Researcher: The target is a type II toxin-antitoxin system RelE/ParE family toxin from unclassified Candidatus Bathyarchaeota.

Target sequence: MNRKYRIEFTPRFRRRFKALSRDVQVRILRKVKLLQDDPYLGKPLRGEWRGIYSLRIGNFRVLYQLKDDCVFLLTVAHRKRIYQRQS

Starting binder: NDLFEIIEEAVEDAERKSGEERRKIIRYLALVIEEWGYIIYTMGQVELLKELKNLLKRQAKKVKNPALKKTLERGYRAIKRAIKKYKAKMAAAQ

Co-folded model of the target and the binder:
């Protein structure tokens, strides 16, 4: 355990996180905890999403960025909505 | 803080509910405090840990349900220990 990343809960992420069920919230926090050790656990996105990672939690996705030693949690949504809204 | 509001709302909800619904909320509180506390501690944000500690102390004092109070008190003690560990770590680094 040599390196730990900081986690930034952005305002958009916090709003959407608060609207999720309690079960989903706990599952997200467990995965976010893992990003502190391995911020590359999520899938790197391509194209217009380059520089953004997608972390899978069941049917939900957390989008995040890495800047220096910090993981910025950008948003969370159901997998069907997170990509459709952008298109 | 929106995340602390989540804890406050869950405590109020647990006090209003009963039976299995209450037990599920109490389990949620135990889990969210543990996971969130670990994340904050690992980030080195001691001021946020102190805020969480104070929140848990306030909530534990006002609730009547014994299982809910026990869960909040356990969380309070765990966060208090994490703050002590953090301070000891910082003192050793000087």

Modeller: Every structure and binding effect here is predicted by computer, not measured.

Researcher: Asp13, on the binder's first helix, forms a salt bridge with target Arg22. Is the D13Y variant predicted to be the better binder?

Modeller: No, predicted far worse, with no reliable placement on the target. Tyrosine removes the negative charge facing Arg22 and adds bulk, and either could be responsible.

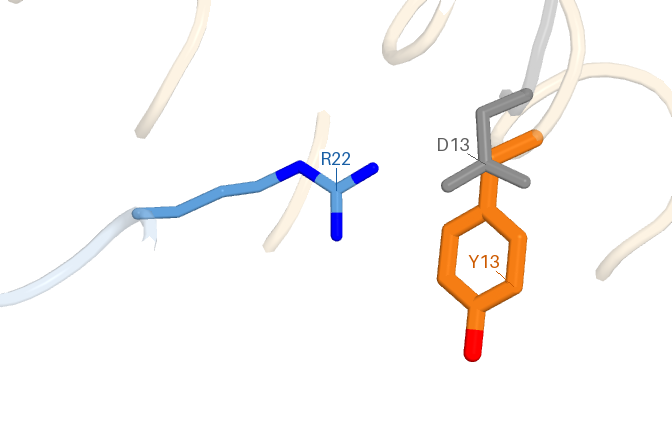
D13Y beside target Arg22, with the old side chain gray, the new one orange and target residues blue. Only one of the repeated predictions is pictured each time, with dashes for its possible hydrogen bonds; a bond that most other predictions lack is treated as absent in the text.

Researcher: Ile39, on the binder's second helix, touches target Ile7, Phe9, Lys33 and Gln36, with a backbone hydrogen bond to Gln36. Does I39T retain less predicted affinity than the start?

Modeller: Yes, it retains less. Threonine only grazes target Ile7, Glu8 and Phe9, the binder shifts, and its Glu35 loses target Arg30. A smaller, more polar side chain probably fills this site poorly.

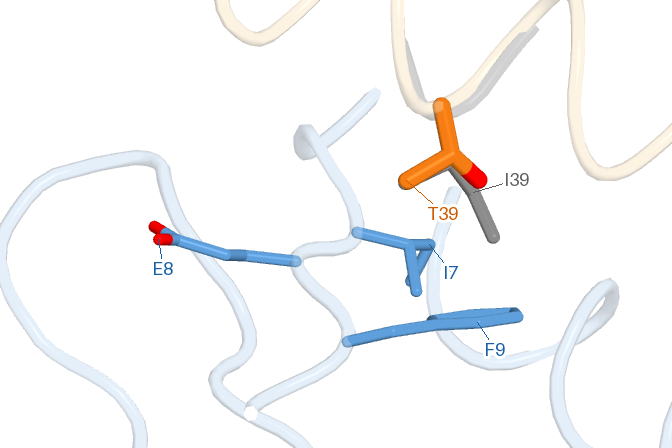
I39T near target Ile7, Glu8 and Phe9, with the old binder overlaid on the new pose.

Researcher: Binder Glu35, also on the second helix, lies against target Leu29 and forms salt bridges with Arg30 and Lys33. With E35G, would you expect a stronger or weaker binder?

Modeller: Neither; it is predicted comparable. Glycine hardly reaches Leu29 and the bridges disappear, but binder Trp36 now meets target Phe9, and binder Tyr38 meets target Gln36. These gains may offset the loss. Glu35 stays.

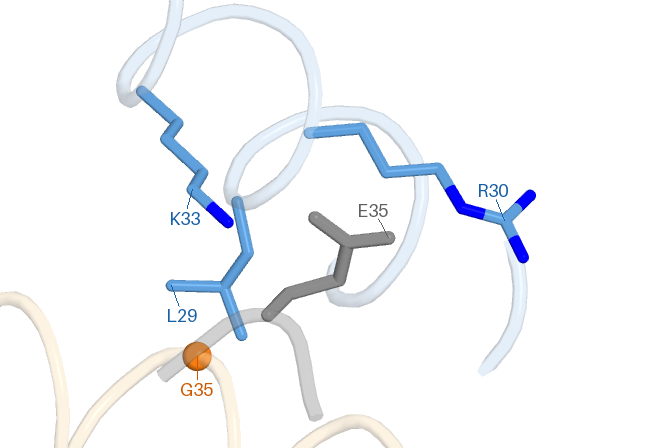
E35G with target Leu29, Arg30 and Lys33.

Researcher: Ile25, early in the binder's second helix, rests against target Arg22. Is I25M predicted to bind better, worse or the same?

Modeller: Far worse, and no dependable bound arrangement emerges. Branched isoleucine may support Arg22 in a way that longer, more flexible methionine cannot.

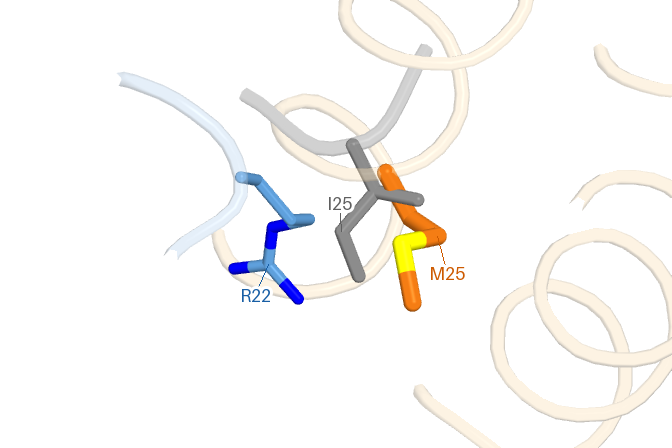
I25M beside target Arg22.

Researcher: Further along that helix, binder Tyr38 leans on target Lys33. Does Y38E undermine what the start already does well?

Modeller: No, it builds on it, with a large predicted gain. Glutamate keeps the contact and adds a salt bridge to Lys33, so matching that positive charge is the likely benefit. Binder Trp36 also picks up target Phe9, while binder Ile39 leaves target Ile7 and Phe9. This becomes the best design so far.

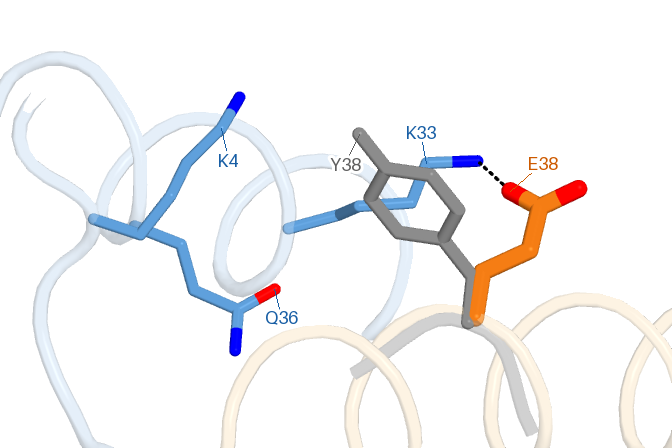
Y38E with target Lys4, Lys33 and Gln36.

Researcher: Met43, at the end of the binder's second helix, contacts target Arg6 and Ile7 on a strand. With Y38E in place, is M43E predicted to be the better binder?

Modeller: No, predicted worse. Glutamate still touches Arg6 and hydrogen bonds to target Gln36 and the Ile7 backbone, but binder Trp36 loses target Phe9 and Leu29. The new bonds may not repay that loss and the cost of partly burying a charge.

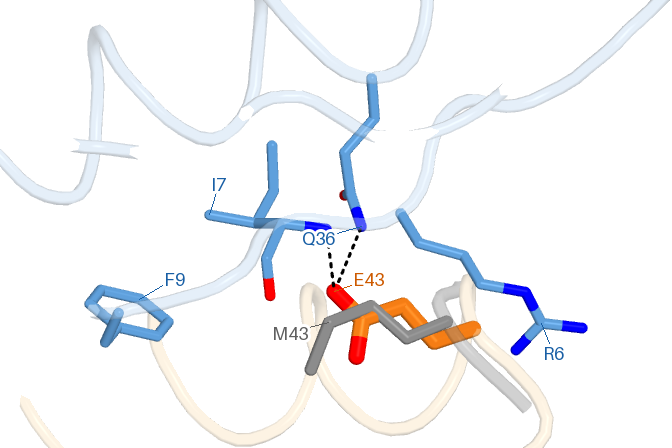
M43E with target Arg6, Ile7, Phe9 and Gln36.

Researcher: Binder Ile39 now sits among target Leu29, Val32, Lys33 and Gln36. Does I39V retain less predicted affinity than the best design so far?

Modeller: Yes, far less, and its position on the target is uncertain. Valine is only one carbon smaller, which suggests that the site needs isoleucine's full reach.

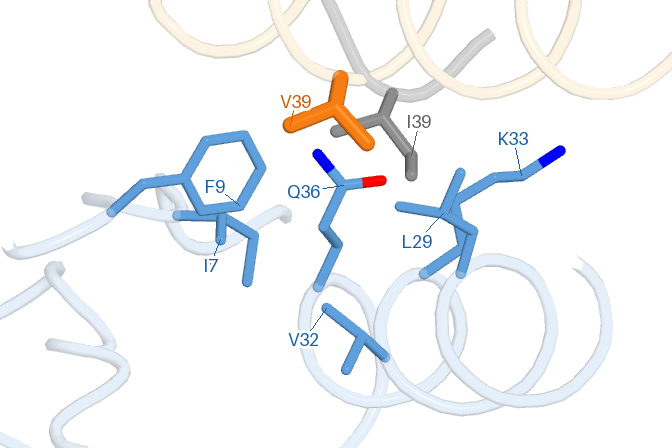
I39V amid target Ile7, Phe9, Leu29, Val32, Lys33 and Gln36.

Researcher: Binder Glu35 still touches target Leu29 and pairs with Arg30 and Lys33. Would you expect E35V to make a stronger or weaker binder?

Modeller: Much weaker, by prediction. Valine keeps only Leu29, and binder Ile39 slips off target Leu29, Val32 and Lys33. Glycine is tolerated in the starting design, so lost charge may not be the whole explanation. Valine's branching could disturb the packing, or Glu35 could matter more alongside Glu38.

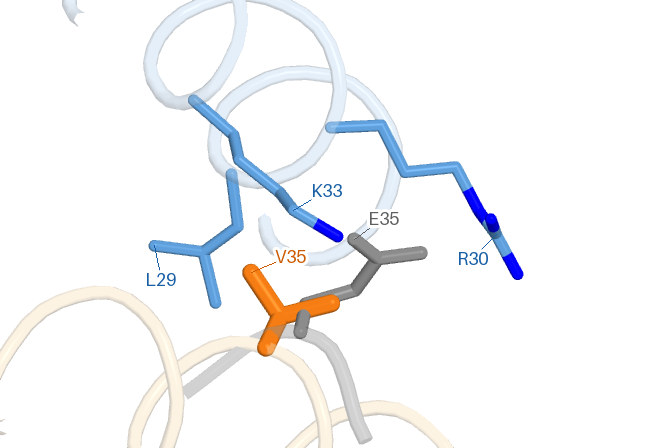
E35V with target Leu29, Arg30 and Lys33.

Researcher: Tyr28, on the binder's second helix, lies against target Arg22 and Val26 and hydrogen bonds to Gln25. Is Y28W predicted better, worse or the same for binding?

Modeller: Far worse. Tryptophan still touches Arg22 and Val26, but its hydrogen bond goes to the Arg22 backbone, and binder Asp13 loses its packing against that arginine. The larger ring probably disturbs a close fit.

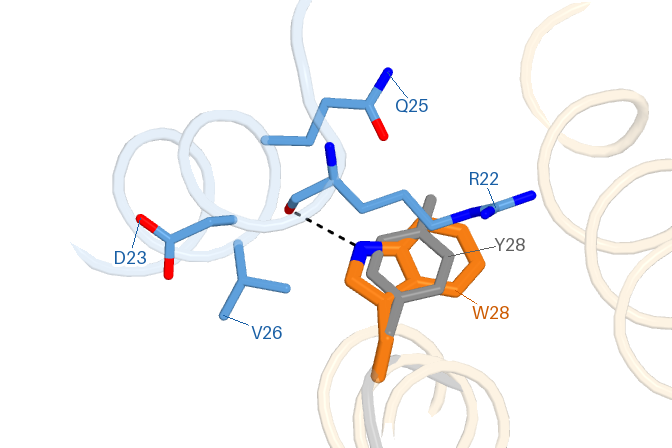
Y28W with target Arg22, Asp23, Gln25 and Val26.

Researcher: Ile6, on the binder's first helix, touches target Lys18. Does I6Y undermine what the best design so far does well?

Modeller: Yes, it is predicted to undermine it severely. No trustworthy complex emerges to show why, though a long aromatic side chain may be too large here.

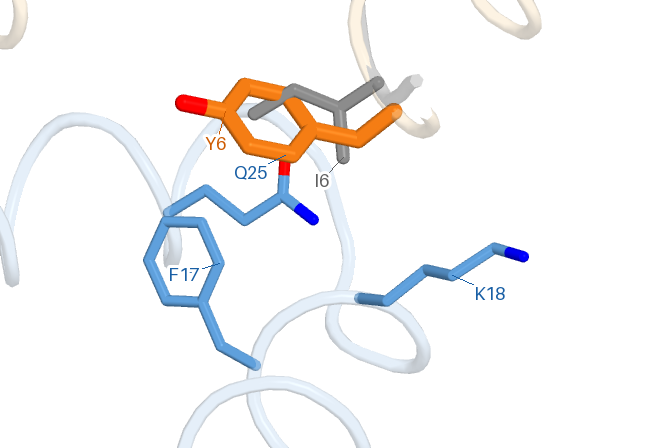
I6Y with target Phe17, Lys18 and Gln25.

Researcher: Back at binder Ile39, against target Leu29, Val32, Lys33 and Gln36, is I39L predicted to be the better binder?

Modeller: No, predicted far worse. Leucine keeps Lys33 and reaches target Phe9, but gives up the rest, including the backbone hydrogen bond to Gln36. It matches isoleucine in size, so shape appears to matter too.

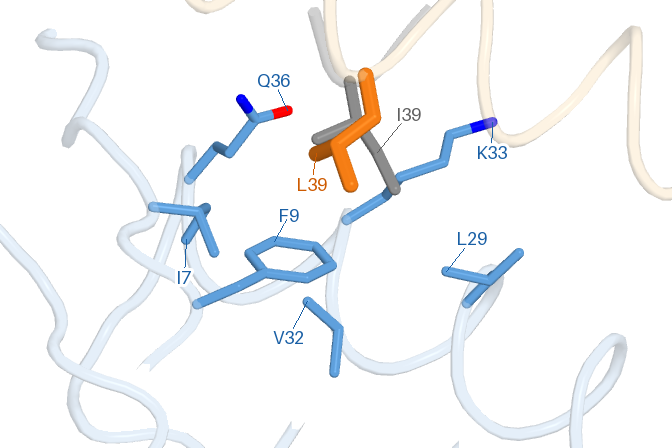
I39L amid target Ile7, Phe9, Leu29, Val32, Lys33 and Gln36.

Researcher: Ala10, on the binder's first helix, only brushes target Arg22. Does A10E retain less predicted affinity than the best design so far?

Modeller: Yes, far less. Glutamate lies against Arg22 and forms a salt bridge, and binder Glu9 gains one with target Lys18, but binder Asp13 loses its packing against Arg22. The new acid may compete for an arginine that is already well held.

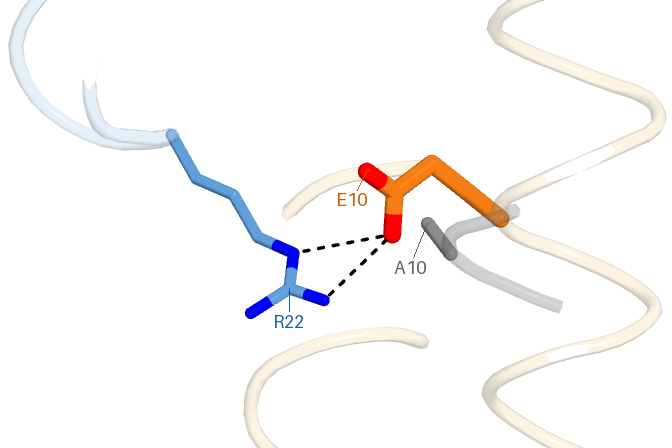
A10E beside target Arg22.

Researcher: E35D shortens the binder glutamate that contacts target Leu29, Arg30 and Lys33. Would you expect a stronger or weaker binder?

Modeller: Much weaker in the prediction. Aspartate keeps Leu29 and the Lys33 bridge but misses Arg30, and binder Ile39 loses target Val32. As with valine, a side chain that branches near the backbone may unsettle neighboring packing.

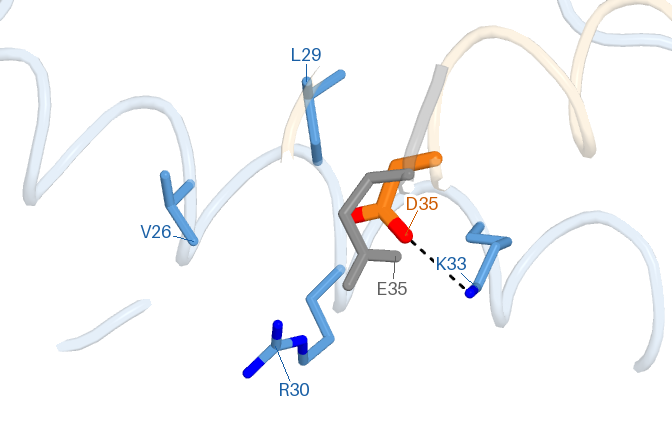
E35D with target Val26, Leu29, Arg30 and Lys33.

Researcher: Thr42, late in the binder's second helix, touches target Lys4 and Gln36. Is T42N predicted to bind better, worse or the same?

Modeller: Better. Asparagine keeps both contacts and adds a hydrogen bond to Gln36. Amides can both donate and accept such bonds, which probably suits this polar spot. T42N joins Y38E in the best design so far.

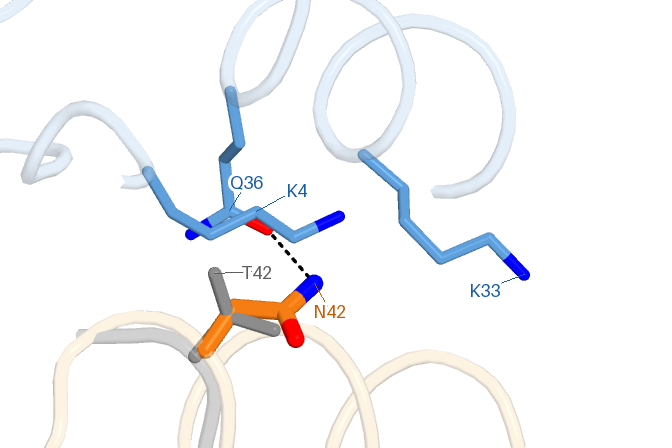
T42N with target Lys4, Lys33 and Gln36.

Researcher: Binder Met43 still rests on target Arg6 and Ile7. Does M43G undermine what this design does well?

Modeller: No, it is predicted to build on it. Glycine only skims target Tyr5, Arg6 and Gln36, but binder Ile39 now reaches target Ile7, and Gln45, in a binder loop, settles against Arg6. Removing the side chain may let its neighbors approach the strand. Binder Trp36 loses the same contacts as with M43E, so that loss alone cannot explain glutamate's result. M43G is carried forward.

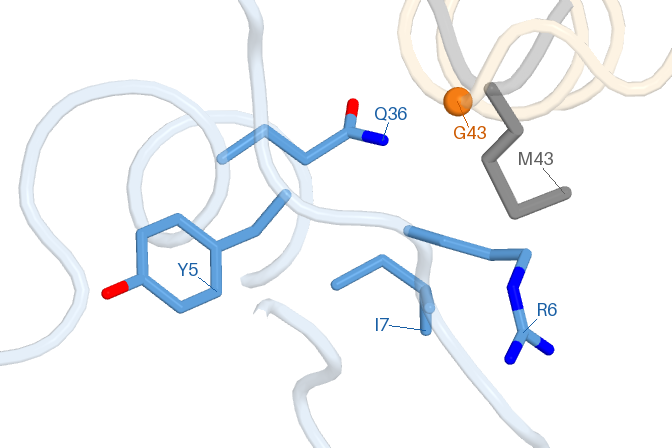
M43G with target Tyr5, Arg6, Ile7 and Gln36.

Researcher: Glu9, on the binder's first helix, now makes only glancing contact with target Arg22. Does E9D retain less predicted affinity than the best design so far?

Modeller: No, it retains about the same. Aspartate is just as marginal to Arg22, so length probably matters little here. Glu9 stays.

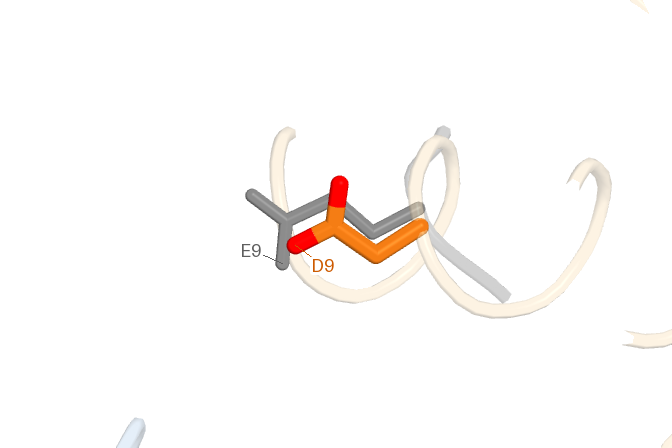
E9D, with no target residue near enough to be drawn.

Researcher: Glu34, on the binder's second helix, has no consistent target contact. Is E34K expected to make a stronger or weaker binder?

Modeller: Neither; it is predicted comparable. The lysine sits near the like charge of target Lys33, but may be exposed and flexible enough to avoid much repulsion. The edit is not kept.

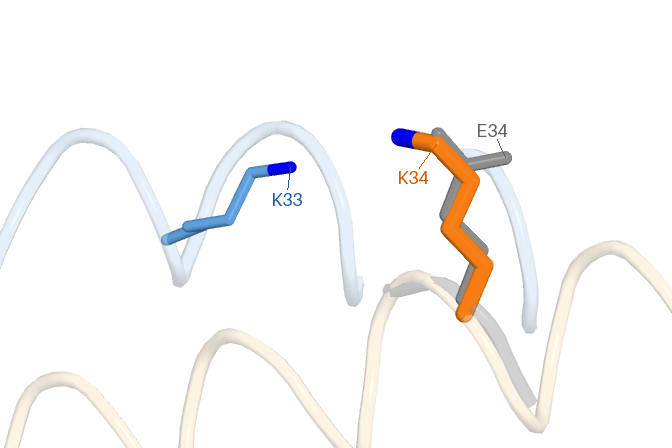
E34K beside target Lys33.

Researcher: Which design is best overall?

Modeller: Y38E+T42N+M43G, which has a confidently modelled interface and is predicted to bind far better than the start.

Its sequence: NDLFEIIEEAVEDAERKSGEERRKIIRYLALVIEEWGEIIYNGGQVELLKELKNLLKRQAKKVKNPALKKTLERGYRAIKRAIKKYKAKMAAAQ

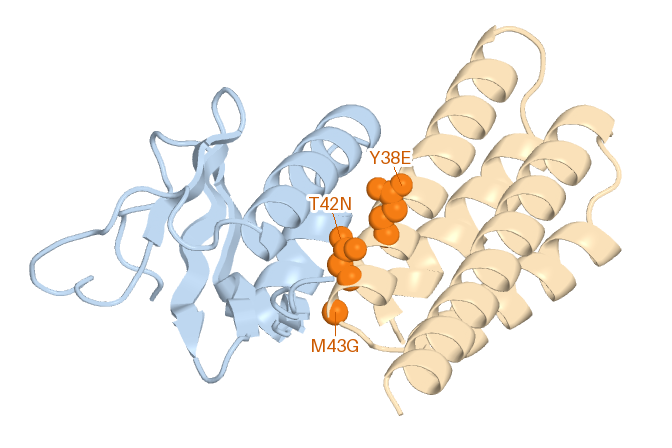
The whole final complex, with the target pale blue, the binder pale orange and the Y38E+T42N+M43G changes as orange spheres.

Researcher: What does this target want from a binder?

Modeller: The predictions favor two helices that bring acids to the target's basic residues and fit closely against its nonpolar ones. Around target Arg22, they favor the binder's acidic Asp13, branched Ile25, aromatic Tyr28 and small Ala10. Binder Asp2 and Glu5 pair with target Arg14 and Lys18, and binder Leu3 and Leu31 cover target Phe9 and Val26, though no variant tests those four. Binder Ile6 suits target Phe17 and Lys18 far better than tyrosine does.

Further along, they favor glutamates at binder positions 35 and 38 facing target Arg30 and Lys33, isoleucine specifically at 39, an amide at 42 for target Gln36, and glycine at 43 beside the target's strand. Binder positions 9 and 34 tolerate the edits tried.

They disfavor extra bulk or another acid around target Arg22, valine or aspartate at binder position 35, glutamate at 43, and even conservative replacements of binder Ile39.